# Fitting an antibody to a helical patch on a globin

This site on a putative globin from Halieaceae posed a mixed chemical problem. Charged and polar side chains lay among small nonpolar ones, so a binder had to cover greasy surface while compensating polar groups for the water they lost.

Target: MQQSFDEIFSASYERVLGAGAYNEPLIAGFYDRFLASSTEIADRFRNTDMSRQMTMLHDSLQTLVDFNRQRRLSPQMSRLATVHARKGHDIRPELYGLWLDALLATVAETDPDWSDDVELAWRLTLAPGIAYLQYGYEAN

Starting antibody Fv: VH: QVQLVQSGAEVKKPGASVKVSCKAFGYILTDYALHWVRQAPGQGLEWVGWINPADGITNYAQKFQGRVTMTRDTSISTAYMELSRLRSDDTAVYYCARYNYVTQTFKIWGQGTMVTVSS VL: DIQMTQSPSSVSASVGDRVTIACRASESIDNYLNWYQQRPGKAPQLLIYAASTLQSGVPSRFSGSGSGTDFTLTINSLQPEDFATYYCQQGLDLSATFGGGTKLEIK

Modelled complex:
């Protein structure tokens, strides 16, 4: 029997982030890649409190994972959508690709069992939440 | 091992141009901005400018506007700085340095390229 | 343009001494102040960032303090390998500006 993509994702997530403790080197590596991916993105984050941003990434990942599992709007998901919408931080829908690519590159460096199946599992798990954020850009 | 390796020393006459290369090893060039910093003999460090290799956007110190061009070739993991209309006071060691966005620091530096401008 | 002024321009000291180097920014840079060490013929190496945070691998005899416009690098119990030139650098904006440097020489 083949593992499901949910099982592959959960195993990778546990290997990379599973202590419940914040993995600071992984999260810092993500932000270095993400901010470098576009000068526009770098400008938006210039002189921000990066320790707070790194904590918020962990919480955002949990919110996206929970959204995928439950396919229900939560207060956390609604708040995430509002913060990213045009009236919030104005995160245009096309920037989420850069965010996801930076995240997966960082997971790939960190996860000793990284494979094409692991990458696909991450992409599938995060896709519903990203689509919701992209759809809500104008509406929130 | 992460490192930046620069091209060799150059001797130029006033009015010429120089192009210094900076090749990235052990990381993907587009993952970090690159800055150029120079140091005249016996002098301090002077910022020249930066390039973001991911999108090619640059920013130059006012002193070098119109004389410096920073480029990159991502296919060979190499950034370049070209300085034109050279003067004797452009004699310096030119460093490339990798910018860390999270700490806002320069942790990785090239070995430096001596550019000598003399008649 | 943010100007960075270092003092003194040079200092003579003996092994075991405590040395203090000052850096002043022309406008507030909060804690976005970095310190670098440069040995002759070598590229600079990061010592301290965010005014007071030691870079990994830097000995604890180095410390940084200050915020706003006035910053200090302190070296306690100077060692032979500490004789080098020290630069402050503002990290507030991408137009990185360095101080003039402080050369630390053995007495």
């Amino acid at each position: 029997m083949q593992q499901s993509f949910d099982e592959i994702f959960s195993a990778s997530y546990e290997r990379v982030l599973g202590a419940g403790a914040y993995n600071e080197p992984l999260i810092a590596g993500f932000y270095d890649r993400f901010l470098a991916s576009s000068t526009e993105i770098a400008d938006r984050f210039r002189n921000t409190d990066m320790s707070r941003q790194m904590t918020m990434l962990h919480d955002s990942l949990q919110t996206l994972v929970d959204f995928n599992r439950q396919r229900r709007l939560s207060p956390q998901m609604s708040r995430l959508a509002t913060v990213h919408a045009r009236k919030g931080h104005d995160i245009r829908p096309e920037l989420y690709g850069l965010w996801l690519d930076a995240l997966l590159a960082t997971v790939a460096e960190t996860d000793p069992d990284w494979s094409d199946d692991v990458e696909l599992a991450w992409r599938l798990t995060l896709a519903p939440g990203i689509a919701y954020l992209q759809y809500g850009y104008e509406a929130n | 091992q992460v490192q930046l390796v620069q091209s060799g020393a150059e001797v130029k006459k006033p009015g010429a141009s120089v192009k210094v290369s900076c090749k990235a090893f052990g990381y993907i060039l587009t993952d970090y901005a690159l800055h150029w910093v120079r140091q005249a003999p016996g002098q301090g460090l002077e910022w020249v400018g930066w390039i973001n290799p991911a999108d090619g956007i640059t920013n130059y110190a006012q002193k070098f506007q119109g004389r410096v061009t920073m480029t990159r070739d991502t296919s060979i993991s190499t950034a370049y700085m070209e300085l034109s209309r050279l003067r004797s006071d452009d004699t310096a060691v030119y460093y490339c340095a990798r910018y860390n966005y999270v700490t806002q620091t320069f942790k990785i530096w090239g070995q430096g390229t001596m550019v000598t401008v003399s008649s | 343009d943010i100007q960075m002024t270092q003092s003194p321009s040079s200092v003579s000291a003996s092994v075991g001494d405590r040395v203090t180097i000052a850096c002043r920014a022309s406008e507030s840079i909060d804690n976005y102040l970095n310190w670098y060490q440069q040995r002759p013929g070598k590229a600079p190496q990061l010592l301290i960032y965010a005014a007071s945070t030691l870079q990994s691998g830097v000995p604890s005899r180095f410390s940084g303090s200050g915020s706003g416009t006035d910053f200090t690098l302190t070296i306690n119990s100077l060692q032979p390998e500490d004789f080098a030139t020290y630069y402050c650098q503002q990290g507030l904006d991408l137009s990185a500006t360095f101080g003039g440097g402080t050369k630390l020489e053995i007495k």

All structures and effects of sequence changes were inferred from computational predictions, not measured. HC and LC mark the binder's heavy and light chains, each numbered sequentially. Every step started from the best design so far, the baseline.

## The heavy-chain loops around target D32 and T39

Step 1 made HC N100->Y in CDR-H3, where asparagine had hydrogen-bonded to target D32. The variant was predicted to bind better and became the baseline. Tyrosine packed against target D32 instead, while HC Q104 and LC Y32 lost their contacts with target N47. The ring's broad surface may have outweighed those losses.

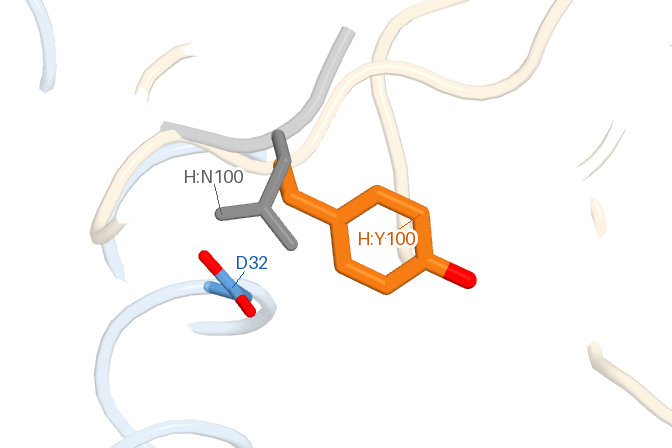
HC N100->Y beside target D32, with the old side chain gray, the new one orange and the target blue. Throughout, dashed lines are the polar contacts of just the one model drawn; the text goes by what most predictions agree on, which may be fewer bonds.

Step 2 combined HC D31->E in CDR-H1 with HC I57->L in CDR-H2. The aspartate had packed and formed a salt bridge with target R33, and the isoleucine had touched target T39. Predicted binding was essentially unchanged, so the baseline stayed. Both replacements kept those contacts, consistent with their similar chemistry.

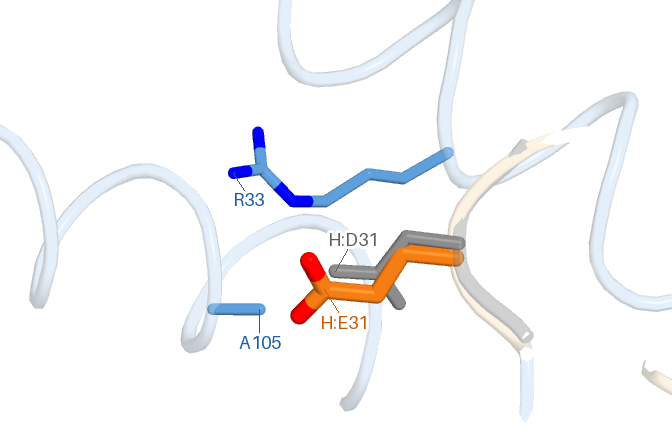
HC D31->E with target R33 and A105.

Step 3 paired HC D55->A with HC Y101->F. The aspartate had hydrogen-bonded to the backbone and side chain of target T39. The tyrosine had rested against target L35, A36 and A42, its backbone bonding to target D32. The modelled interaction was strongly disfavoured, and no reliable pose emerged. Both changes removed polar groups, and this step could not separate their effects.

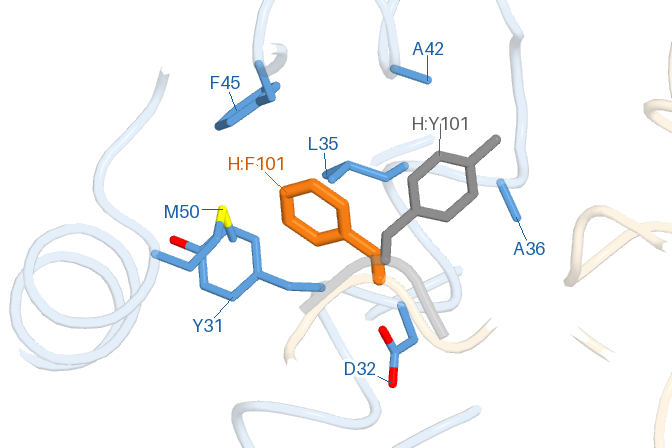
HC Y101->F laid onto the earlier pose, with target Y31, D32, L35, A36 and A42 among the residues drawn.

Step 4 made HC I57->V and HC Y100->K, at residues touching target T39 and D32 respectively. The variant was predicted to bind less well. Valine still reached target T39, and lysine formed a salt bridge with target D32. Losing the ring was a plausible cost, though the smaller valine could have contributed.

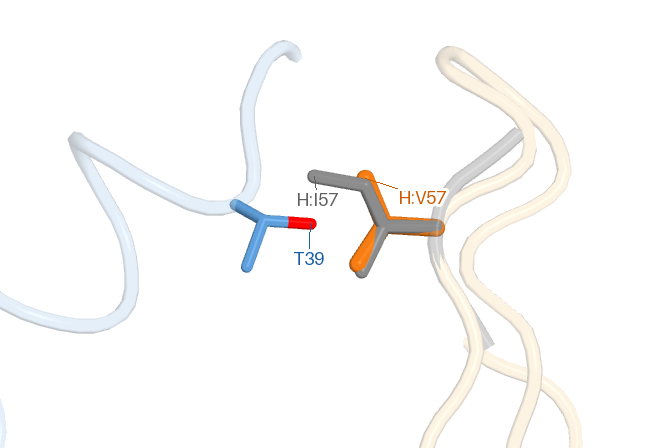
HC I57->V beside target T39.

Step 5 introduced HC A33->L, where alanine had grazed target A36, and HC Y100->N, replacing the ring against target D32. Computed binding was greatly weakened. Leucine made hardly any contact either, while asparagine touched and hydrogen-bonded to target D32. These contacts did not explain so large a drop.

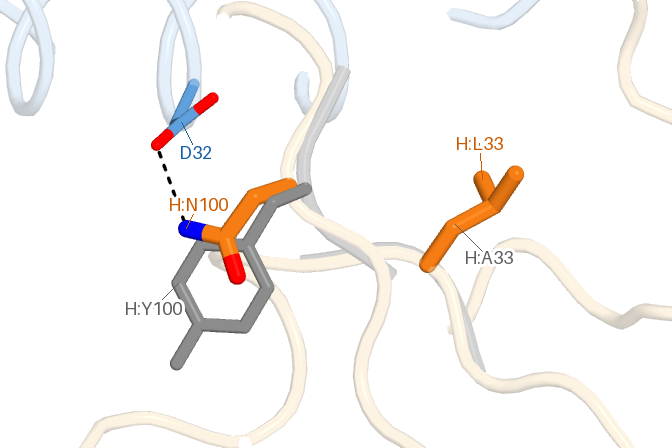
HC Y100->N and HC A33->L, with target D32.

Step 6 made HC V102->K. Valine had nestled among target A28, Y31, D32 and M50, with a backbone hydrogen bond to that aspartate. The predicted interaction was strongly disfavoured, and the binder could not be placed with confidence. A long, charged side chain probably suited this compact, largely nonpolar patch poorly.

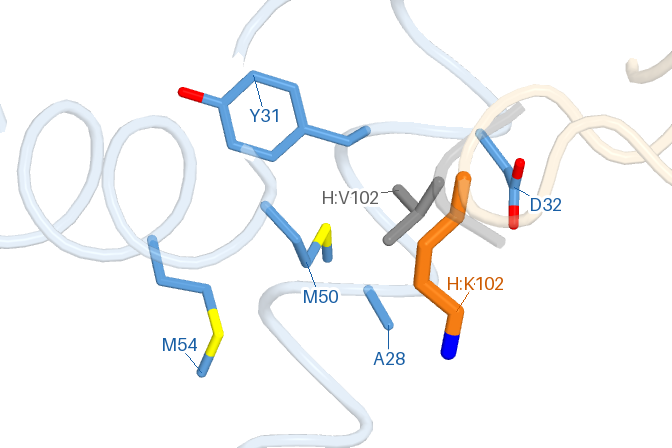
HC V102->K with target A28, Y31, D32, M50 and M54.

Step 7 made HC D55->N, altering the residue that held target T39 through backbone and side-chain hydrogen bonds. The variant was expected to be far less able to bind, and its pose was uncertain. Asparagine keeps aspartate's size but loses the charge and swaps an acceptor oxygen for a donor group, suggesting that this spot needed the carboxylate.

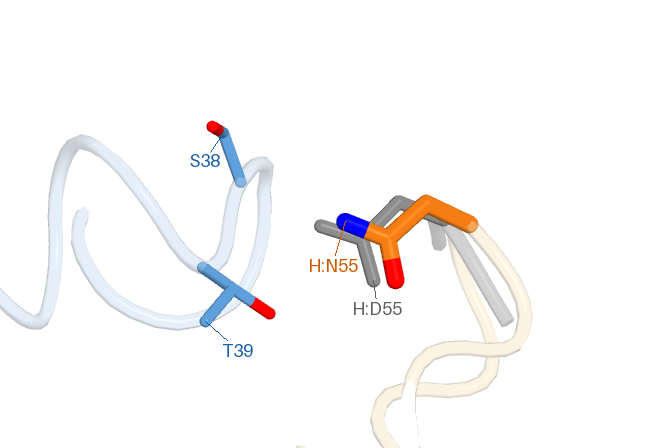
HC D55->N laid onto the earlier pose, with target S38 and T39.

Step 8 put HC Y100->R in place of the ring lying against target D32. Predicted binding was weakened, although arginine both packed against that aspartate and formed a salt bridge. Charge pairing may not have repaid the cost of shedding water and ordering a flexible side chain.

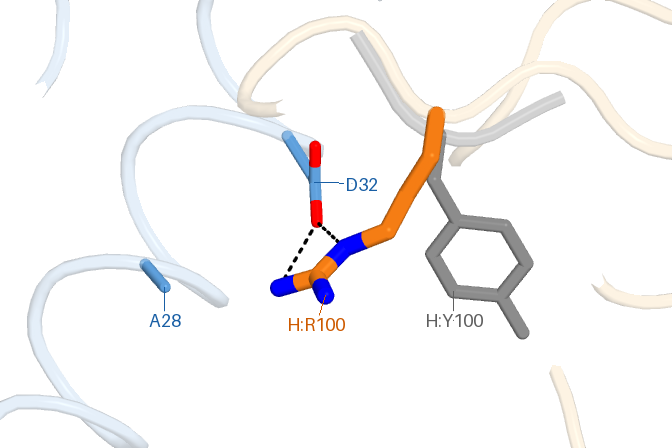
HC Y100->R with target A28 and D32.

Step 9 made HC Y100->K alone, again replacing the tyrosine on target D32. The modelled interaction was disfavoured despite a new salt bridge to that residue. Lysine was therefore enough to cause a loss without the valine of step 4, and neither positive side chain matched the aromatic ring.

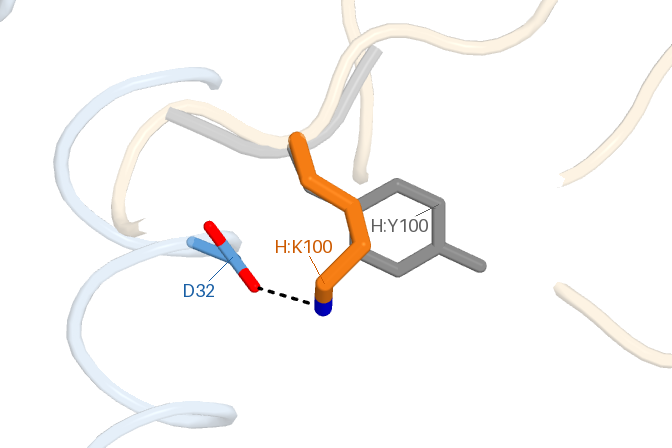
HC Y100->K beside target D32.

## Around target R33 and R46

Step 10 made HC D31->H, where aspartate had packed against target R33 and paired with its charge. The variant was predicted to bind better and was carried forward. Histidine kept the packing and replaced the salt bridge with a hydrogen bond. Its flat, polar ring may have suited the arginine while being easier to dehydrate than a carboxylate.

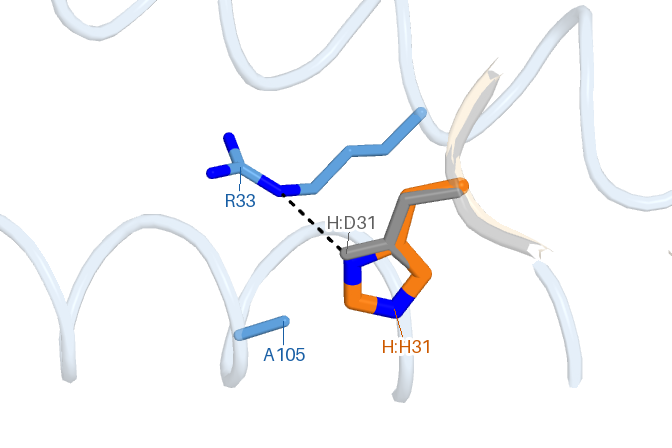
HC D31->H with target R33 and A105.

Step 11 combined HC Q104->R with LC L92->D in CDR-L3. Neither old residue had a steady target contact in the baseline. Computed binding improved, and both changes were kept. Arginine hydrogen-bonded to the backbone of target R46, while the aspartate found no lasting partner. Arginine's longer reach offered one explanation, but neither change was tested alone.

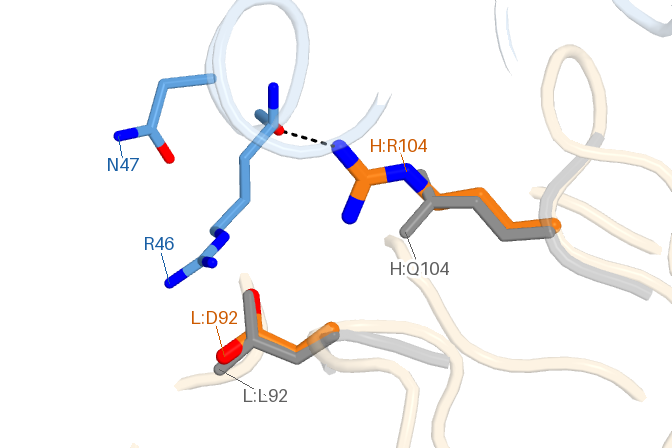
HC Q104->R and LC L92->D, with target R46 and N47.

## Along the target helix from A28 to A36, and on to T39

Step 12 paired HC Y100->N with HC Y101->F. The first tyrosine had covered target D32, while the second had bonded to it through the backbone and touched target L35, A36 and A42. The predicted interaction was disfavoured. Asparagine exchanged packing for a hydrogen bond, whereas phenylalanine preserved its predecessor's contacts, making HC position 100 the likelier cause.

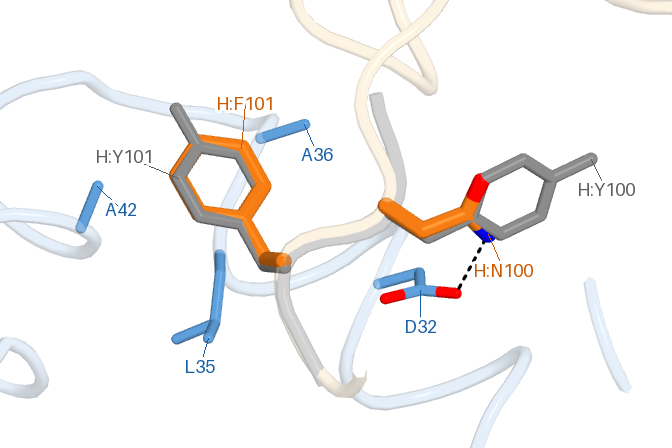
HC Y101->F and HC Y100->N, with target D32, L35, A36 and A42.

Step 13 made HC A33->F, enlarging a residue that had only brushed target A36. The variant was expected to bind less well. Phenylalanine packed against target A36 and A42, but HC Y101 lost its contact with the former and gained a hydrogen bond to the latter's backbone. The added ring seemed to compete with the tyrosine for space.

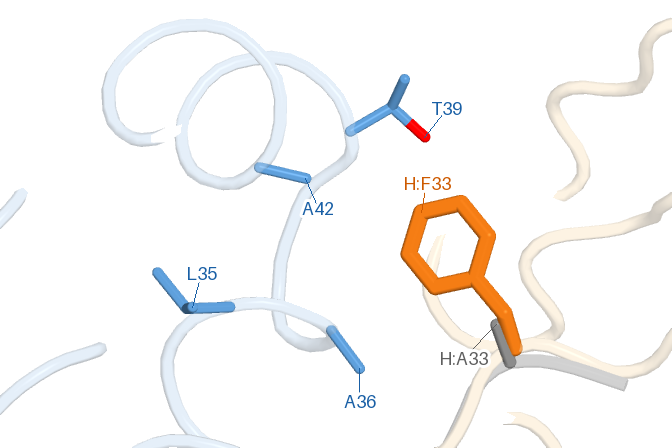
HC A33->F with target L35, A36, T39 and A42.

Step 14 combined HC I57->F, at the contact with target T39, and HC V102->N, in the patch formed by target A28, Y31, D32 and M50. Modelled binding was weakened. Phenylalanine still touched target T39, and asparagine kept the backbone hydrogen bond but stopped packing against target Y31 and D32. HC R104 also gained a hydrogen bond to target N47 while approaching the like charge of target R46. Poorer nonpolar packing was a plausible cause, though the two changes were not separated.

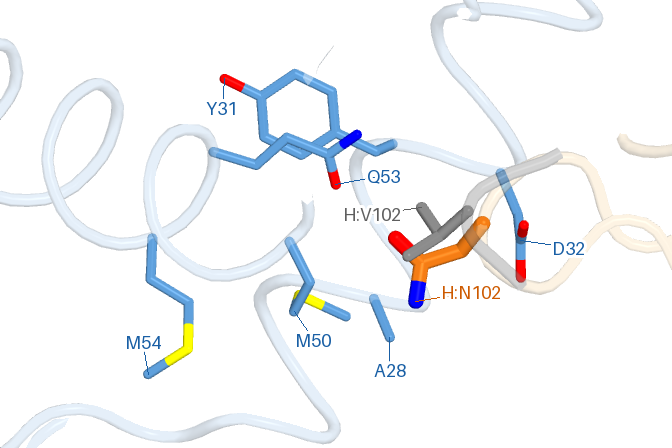
HC V102->N with target A28, Y31, D32, M50, Q53 and M54.

Step 15 applied HC D55->N to the updated baseline, where aspartate still hydrogen-bonded to target T39. The computed interaction was strongly disfavoured, again without a dependable pose. Gains elsewhere had apparently not made the carboxylate dispensable.

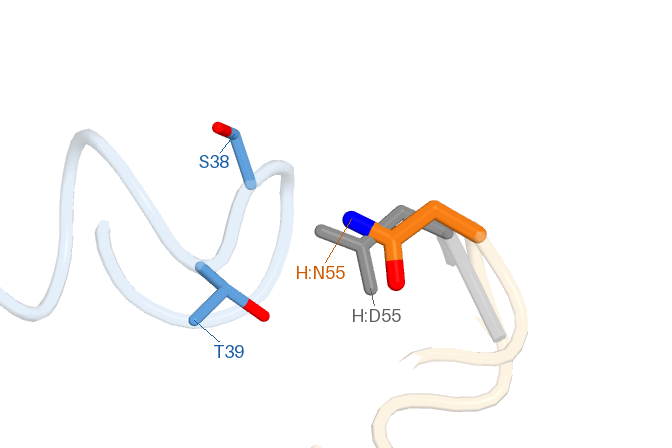
HC D55->N overlaid on the earlier pose, beside target S38 and T39.

Step 16 made HC Y100->N alone, replacing the ring against target D32. The variant was predicted to be less able to bind. Asparagine restored the original hydrogen bond but lost the packing, which supported the ring's value and suggested that this change could account for step 12.

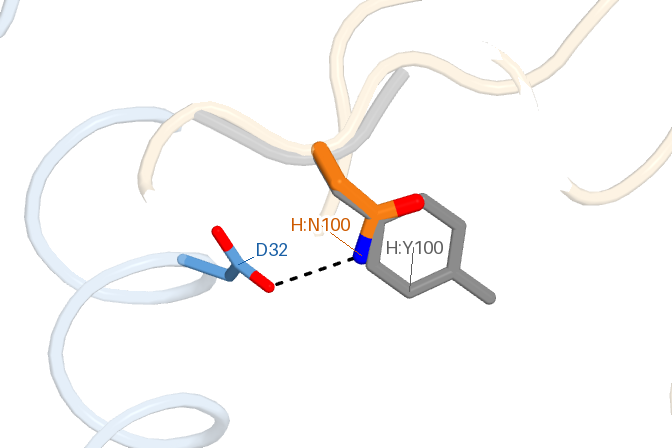
HC Y100->N beside target D32.

## The whole interface

The best design came from step 11 and carried HC D31->H, HC N100->Y, HC Q104->R and LC L92->D. It was predicted to bind far better than the start, through a confidently modelled interface whose steady contacts all came from HC.

Final design: VH: QVQLVQSGAEVKKPGASVKVSCKAFGYILTHYALHWVRQAPGQGLEWVGWINPADGITNYAQKFQGRVTMTRDTSISTAYMELSRLRSDDTAVYYCARYYYVTRTFKIWGQGTMVTVSS VL: DIQMTQSPSSVSASVGDRVTIACRASESIDNYLNWYQQRPGKAPQLLIYAASTLQSGVPSRFSGSGSGTDFTLTINSLQPEDFATYYCQQGDDLSATFGGGTKLEIK

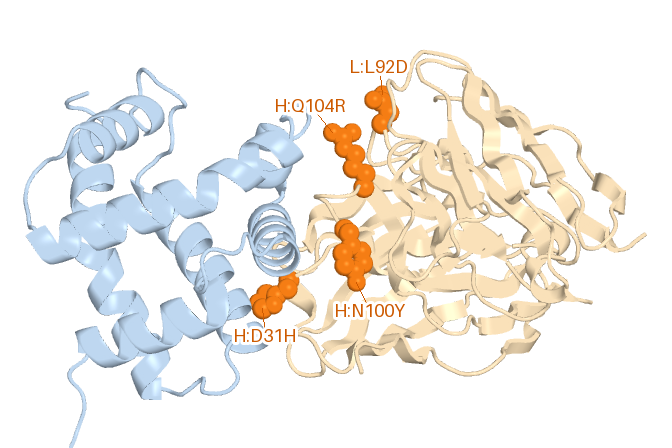
The final complex, with the target pale blue, the binder pale orange and side chains that differ from the start as orange spheres.

The predictions favoured a carboxylate at HC 55 for target T39, a compact nonpolar valine at HC 102 near target Y31 and M50, and an aromatic ring at HC 101 across target L35, A36 and A42. They preferred tyrosine at HC 100 against target D32 and histidine at HC 31 against target R33. Arginine at HC 104 reached the backbone of target R46, though its benefit was seen only alongside LC D92.

They argued against neutralising HC D55, putting charge or probably any polar side chain at HC 102, and adding bulk at HC 33. They also argued against choosing partners by charge alone, since at both target D32 and R33 a ring fared better than a salt bridge.